A phenylalanine sits in a loop of this MaoC-like domain-containing protein, offering an aromatic ring among small, mostly polar neighbours. That loop and nearby parts of the fold formed the site for a 116-residue nanobody. All structures and binding effects described here were predicted by computation, and none was measured in a laboratory.

Target: MTVNVTLDHEPSQVRYLDDIVVGTSWVTRGRTITESDVLTFATWSGDMHPLHTDEEYARTSTFGTRVFHGPGALSVAFGLEMSLGWKIGSAIAFLGIRDWTFLAPVFIGDTLHVREQVVEVTPSRTKPDRGVVATKVEVVNQDDVVTQQGIWTVMLSRRPA

Starting nanobody: QVQLVESGGGLVRTGGSLRLSCAASGSLSDFLVFKWYRQAPGLQREWIATIPSRRHLRYASSVEGRFTGSRENEETVYLYLNNLEPEDTAVYYCEVVIIRTGDSYWGQGTQVTVSS

Structure prediction before any mutation:
Amino acid sequence: MTVNVTLDHEPSQVRYLDDIVVGTSWVTRGRTITESDVLTFATWSGDMHPLHTDEEYARTSTFGTRVFHGPGALSVAFGLEMSLGWKIGSAIAFLGIRDWTFLAPVFIGDTLHVREQVVEVTPSRTKPDRGVVATKVEVVNQDDVVTQQGIWTVMLSRRPA
Amino acid sequence: QVQLVESGGGLVRTGGSLRLSCAASGSLSDFLVFKWYRQAPGLQREWIATIPSRRHLRYASSVEGRFTGSRENEETVYLYLNNLEPEDTAVYYCEVVIIRTGDSYWGQGTQVTVSS
């Protein structure tokens, strides 16, 4: 039986490869982007481009104000998705991101949440205790605008014998 | 392609108010940033507001406190002009920038005339 389930941000039970159903989806809680988030990412990453750090510079830009780094918002999305809890104990490795597109800016004061849906489950051909789960991920702001999206892939273990 | 139509201009007395609108149409699958400009006779076009989303609006110092922008939806923005003075007389233009491509489009302009 295939069940499409949209789960809220409440912690969920660990899911092993055996438990993953294509079409299952999750929605995280929101997280407001602060000036501190932008500055922390800028200093940590070294990306001090004035579009992110200098409001007077950004005032004349297309955006009109400082914008959060695309990869900064992606990093926040990882944390939001991790808070769902279903991969703690079963994830072996984060394998990659494909077809990731930045669709709209993220600004200081915006609130982001993540929508995630399983699109593919591929058992390992050589290691019977694991497989790859691909999910479509959308990073969505308070106005229901998708700001970035793509596919995340994770190696997930089967339930231990 | 994107087309813009400004409207709402007109003749108003000093101290009066107007609401300008800018509506985008056409191929609108991408995120849009709207900007307002004005050009008085014999002067350079002056930036007056940026509306990058429903939030985070920015204004030129010359109009801050008197002019207020808003974004009704992804295709339509307004500019509320309050406490108008003769110096505000100009053709008001809307620009839309498509974020993904950087392409910009302009409207035809709408005339605002403020009488003493």

Numbering runs sequentially along each chain rather than following an antibody scheme. Substitutions were always in the nanobody, and each round was built on and compared with the current lead, initially the starting design.

## Round 1

R54K+H56N+R58Y altered CDR2. R54 had rested against target D143, H56 had touched target F107 and hydrogen-bonded to D110, and R58 had made a salt bridge with target E55 and a hydrogen bond to T65. Predicted affinity fell. No reliable pose emerged, so the cause was unclear, though disturbing several polar contacts together may have been costly.

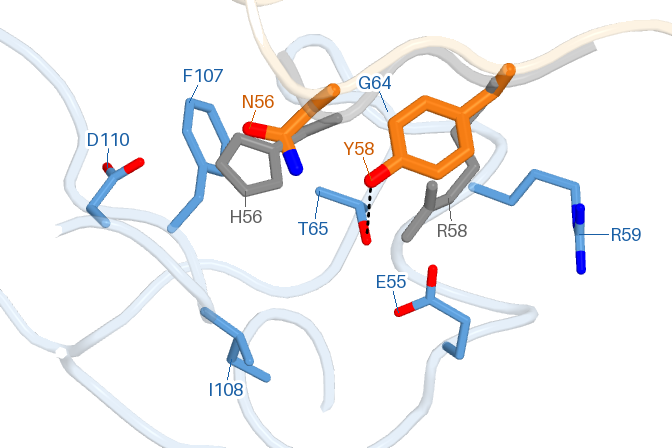
R58Y and H56N near target E55, T65, F107 and D110, with old side chains gray, new ones orange and target residues blue. Each close-up shows one of several predicted models, with close polar atoms joined by dashes; the discussion ignores those that don't recur across predictions.

## Round 2

R55K+R58Y+I99F spanned CDR2 and CDR3. R55 had touched target Q142 and paired with D143, R58 had engaged target E55 and T65, and I99 had reached only target F63.

Predicted affinity rose, and this became the current lead. K55 kept Q142 and hydrogen-bonded to the target's G109 backbone, while Y58 lay against target G64 and T65. F99 extended from target F63 across L103, A104 and P105. Broader hydrophobic contact probably helped outweigh the lost salt bridges.

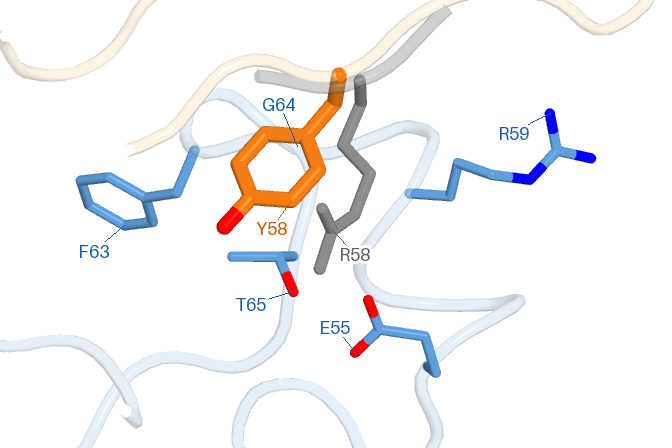
R58Y beside target E55, G64 and T65.

## Round 3

In F31L+K35D+K55H, CDR1 residue F31 had covered target A104, P105 and V145, while K35 and K55 had hydrogen-bonded to the target backbone at S61 and G109. Predicted affinity fell sharply, and the complex could not be modelled with confidence. Backbone carbonyls accept hydrogen bonds, so replacing a lysine donor with aspartate was one plausible problem.

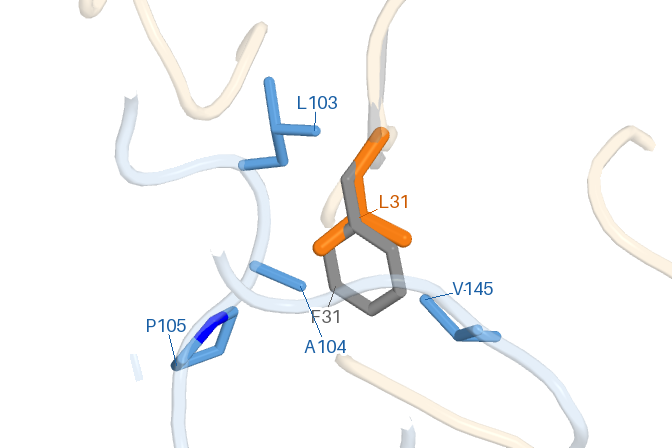
F31L with target A104, P105 and V145.

## Round 4

R54K+F99S changed the arginine beside target D143 and the ring spanning target F63 and L103 to P105. A large fall in predicted affinity followed, without a dependable pose. Serine, small and polar, probably could not cover that hydrophobic patch, though R54K may also have contributed.

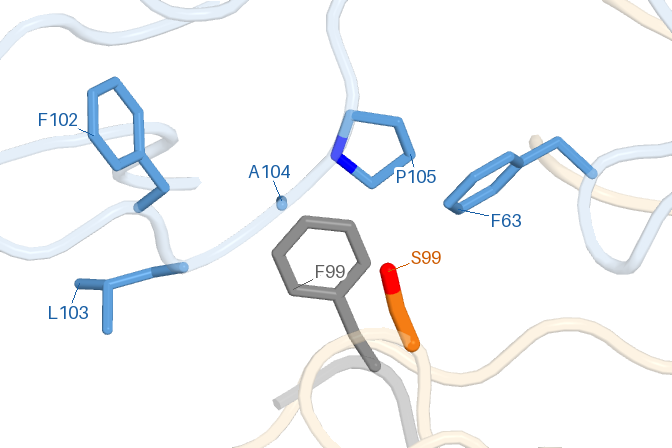
F99S facing target F63, L103, A104 and P105.

## Round 5

K35N+R100I replaced the lysine bonded to the target's S61 backbone and the CDR3 arginine lying on target L103. Predicted affinity dropped steeply, leaving the binding geometry uncertain. Asparagine may have been too short to reach S61, and the pair also removed two positive charges.

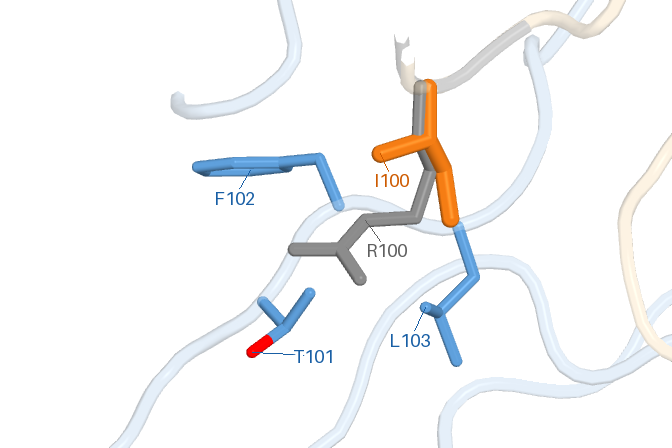
R100I next to target T101, F102 and L103.

## Round 6

Before V33N+R54I, V33 in CDR1 had touched target T62, and R54 had touched target D143. The variant fell far below the lead in predicted affinity and had no trustworthy pose. A polar amide in place of valine and a hydrocarbon beside aspartate were both possible mismatches.

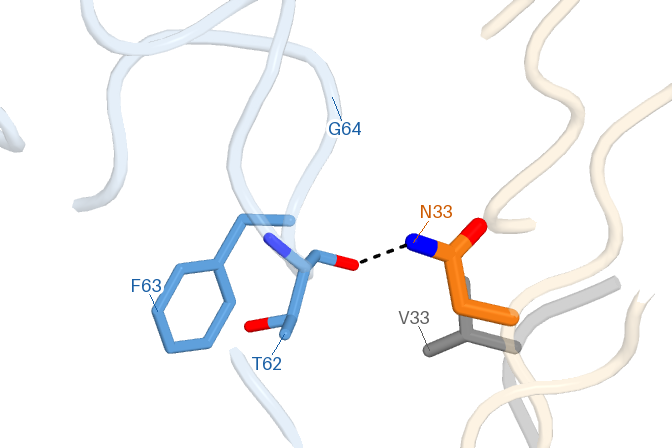
V33N by target T62, F63 and G64.

## Round 7

R54Y+V97R+R100Y changed residues that had met target D143, T62 and L103, respectively. Predicted affinity fell heavily. With no convincing pose, the explanation remained speculative, but a long, charged arginine may have crowded the space valine had occupied.

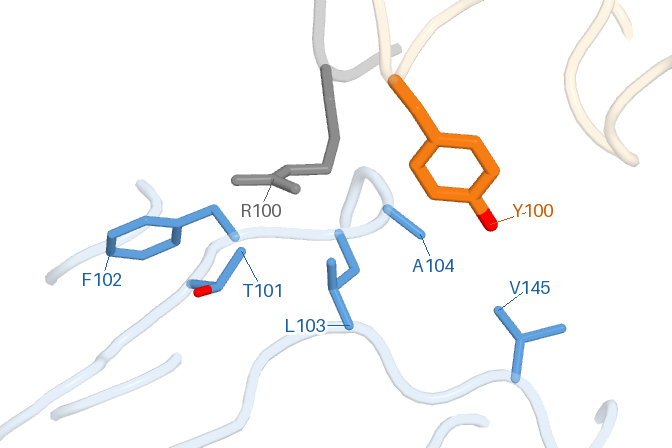
R100Y near target L103, A104 and V145.

## Round 8

F31Y+H56L+F99Y touched all three CDRs. F31 had covered target A104, P105 and V145, H56 had engaged target F107 and D110, and F99 had spanned target F63 and L103 to P105.

Predicted affinity declined. Both tyrosines kept their predecessors' contacts, and L56 retained F107 but lost the D110 hydrogen bond. That loss, or an awkwardly placed hydroxyl, may have outweighed new contacts from binder P52, S53 and Y58 to target F63, F107 and T65, respectively.

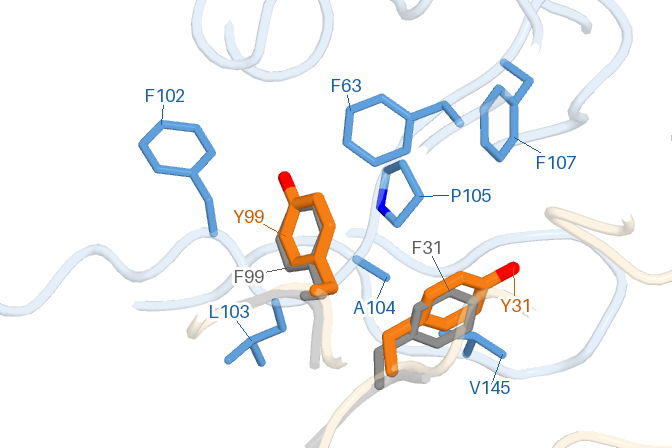
F99Y and F31Y around target F63, A104, P105 and V145.

## Round 9

F31Y+V33I was confined to CDR1, where F31 had lain on target A104, P105 and V145, and V33 on target T62.

Predicted affinity rose, making this the current lead. Y31 preserved the ring's contacts, I33 reached target F63 as well as T62, and binder P52 also met F63. Isoleucine's extra carbon plausibly improved packing around that ring, although the two substitutions could not be credited separately.

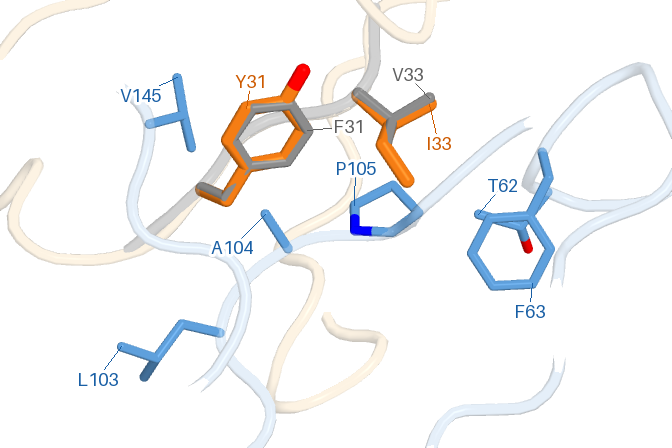
F31Y and V33I with target T62, F63, A104, P105 and V145.

## Round 10

Y31N+Y58R+F99Q replaced the rings covering, in order, target A104, P105 and V145; G64 and T65; and F63 and L103 to P105. The fall in predicted affinity was large, and no pose was credible. Polar side chains were probably poor substitutes for so much flat packing surface.

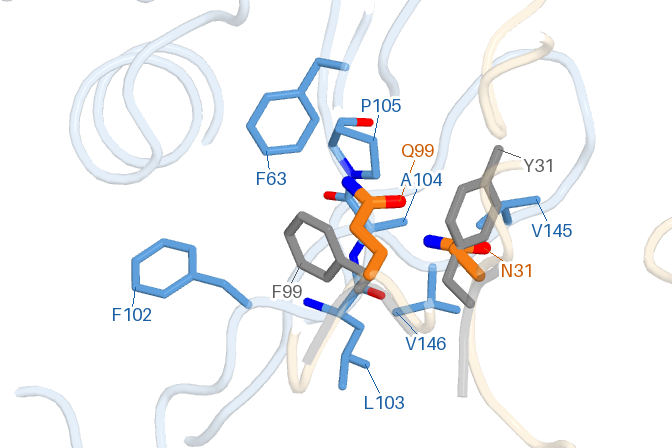
F99Q and Y31N, laid onto the earlier design's pose, near target F63, A104, P105 and V145.

## Round 11

Y58R+F99I restored two starting residues. Y58 had rested on target G64 and T65, and F99 had bridged target F63 and L103 to P105.

Predicted affinity fell a long way. R58 regained its salt bridge to target E55 and bonded to the G64 backbone, and binder R54 paired with target D143. However, I99 touched only F63, while binder P52 and R100 lost target F63 and L103. As in round 2, packing seemed to matter more than salt bridges.

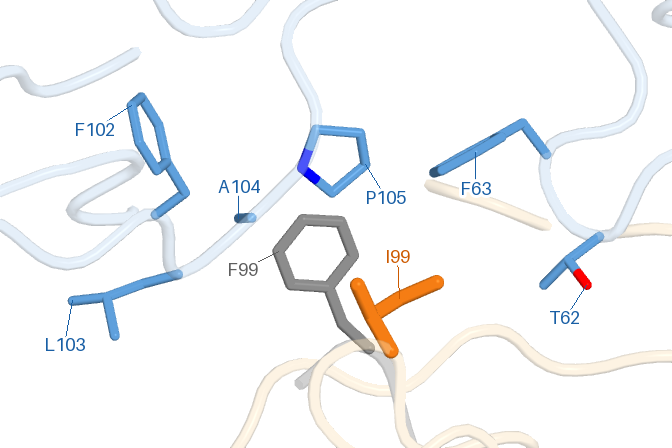
F99I among target F63, L103, A104 and P105.

## Round 12

I33K+Y58F changed the isoleucine against target T62 and F63 and the tyrosine against target G64 and T65.

Predicted affinity dropped markedly. Both replacements kept those contacts, and K33 added a hydrogen bond to T62, but binder K35 lost its bond to the target's S61 backbone. Placing a charge beside F63 and close to K35 may have been costly. The contacts did not reveal whether tyrosine's missing hydroxyl mattered.

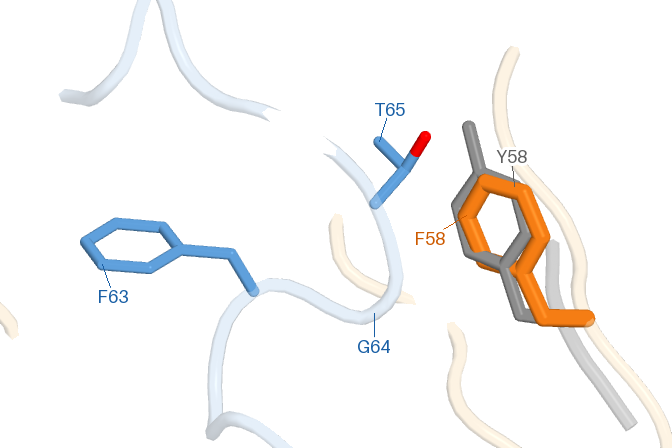
Y58F against target F63, G64 and T65.

## Round 13

For K55A+F99E, the outgoing lysine had bonded to the target's G109 backbone, and the outgoing ring had covered target F63 and L103 to P105. Predicted affinity fell greatly, with no reliable placement of the nanobody. Alanine's side chain cannot donate a hydrogen bond, and glutamate probably suited the hydrophobic patch poorly.

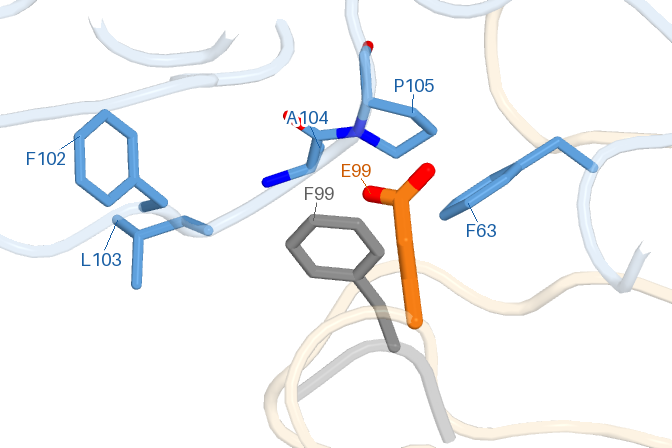
F99E, laid onto the earlier design's pose, by target F63, L103, A104 and P105.

## Round 14

In Y31T+Y59Q+R100T, Y31 had covered target A104, P105 and V145, binder Y59 had made a backbone hydrogen bond to target R59, and R100 had touched target L103.

Predicted affinity fell. T31 bonded to the L103 backbone and kept A104, but gave up P105 and V145. T100 retained L103, while Q59 made no lasting contact. Binder K55 regained target Q142, and binder P52 lost target F63. Reduced coverage probably outweighed the gains.

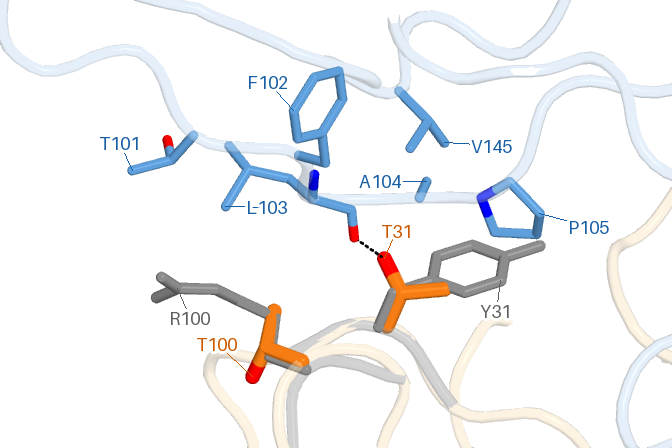
Y31T and R100T near target L103, A104, P105 and V145.

## Round 15

T50K+F99A replaced a CDR2 threonine resting on target G64 and the ring across target F63 and L103 to P105.

Predicted affinity fell substantially. K50 kept G64 and bonded to the target's R59 backbone, but A99 only grazed target T62, F63 and P105. Binder K35 and H56 lost their hydrogen bonds to target S61 and D110. New contacts with target F107, I108 and D143 apparently could not make up for these losses.

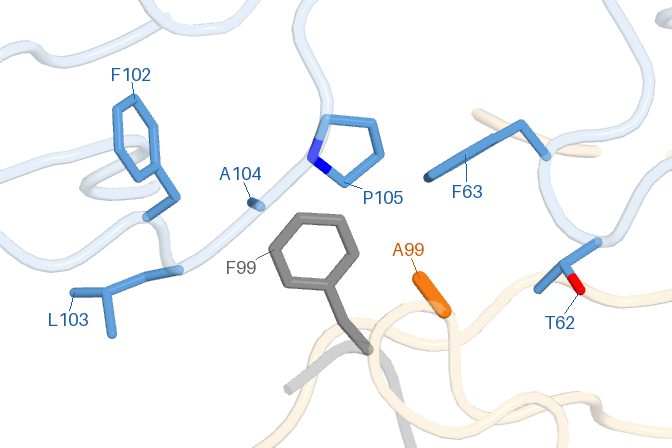
F99A opposite target T62, F63, L103 and P105.

## What the predictions favored

The best design came from round 9 and carried F31Y+V33I+R55K+R58Y+I99F. Its predicted affinity was far above that of the start, with a moderately confident interface.

Final nanobody: QVQLVESGGGLVRTGGSLRLSCAASGSLSDYLIFKWYRQAPGLQREWIATIPSRKHLYYASSVEGRFTGSRENEETVYLYLNNLEPEDTAVYYCEVVIFRTGDSYWGQGTQVTVSS

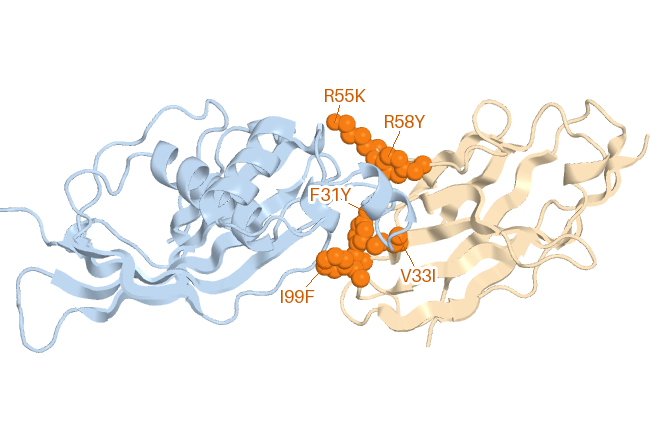
The final complex, with the target pale blue, the nanobody pale orange and side chains differing from the start as orange spheres.

Because substitutions always came in groups, preferences at single positions remained inferences. The predictions chiefly favored hydrophobic coverage of the target: phenylalanine at binder position 99 across F63 and L103 to P105, an aromatic ring at 31 over A104, P105 and V145, isoleucine at 33 against T62 and F63, and tyrosine at 58 along G64 and T65.

Around that core, they favored binder K35 and K55 as donors to the target backbone, and binder H56 for both packing on target F107 and bonding to D110. Binder R54, beside target D143, was never replaced without losing a reliable pose. The choices to avoid were small or polar residues at binder positions 31 and 99, polar or charged ones at 33, and trading aromatic coverage for a salt bridge.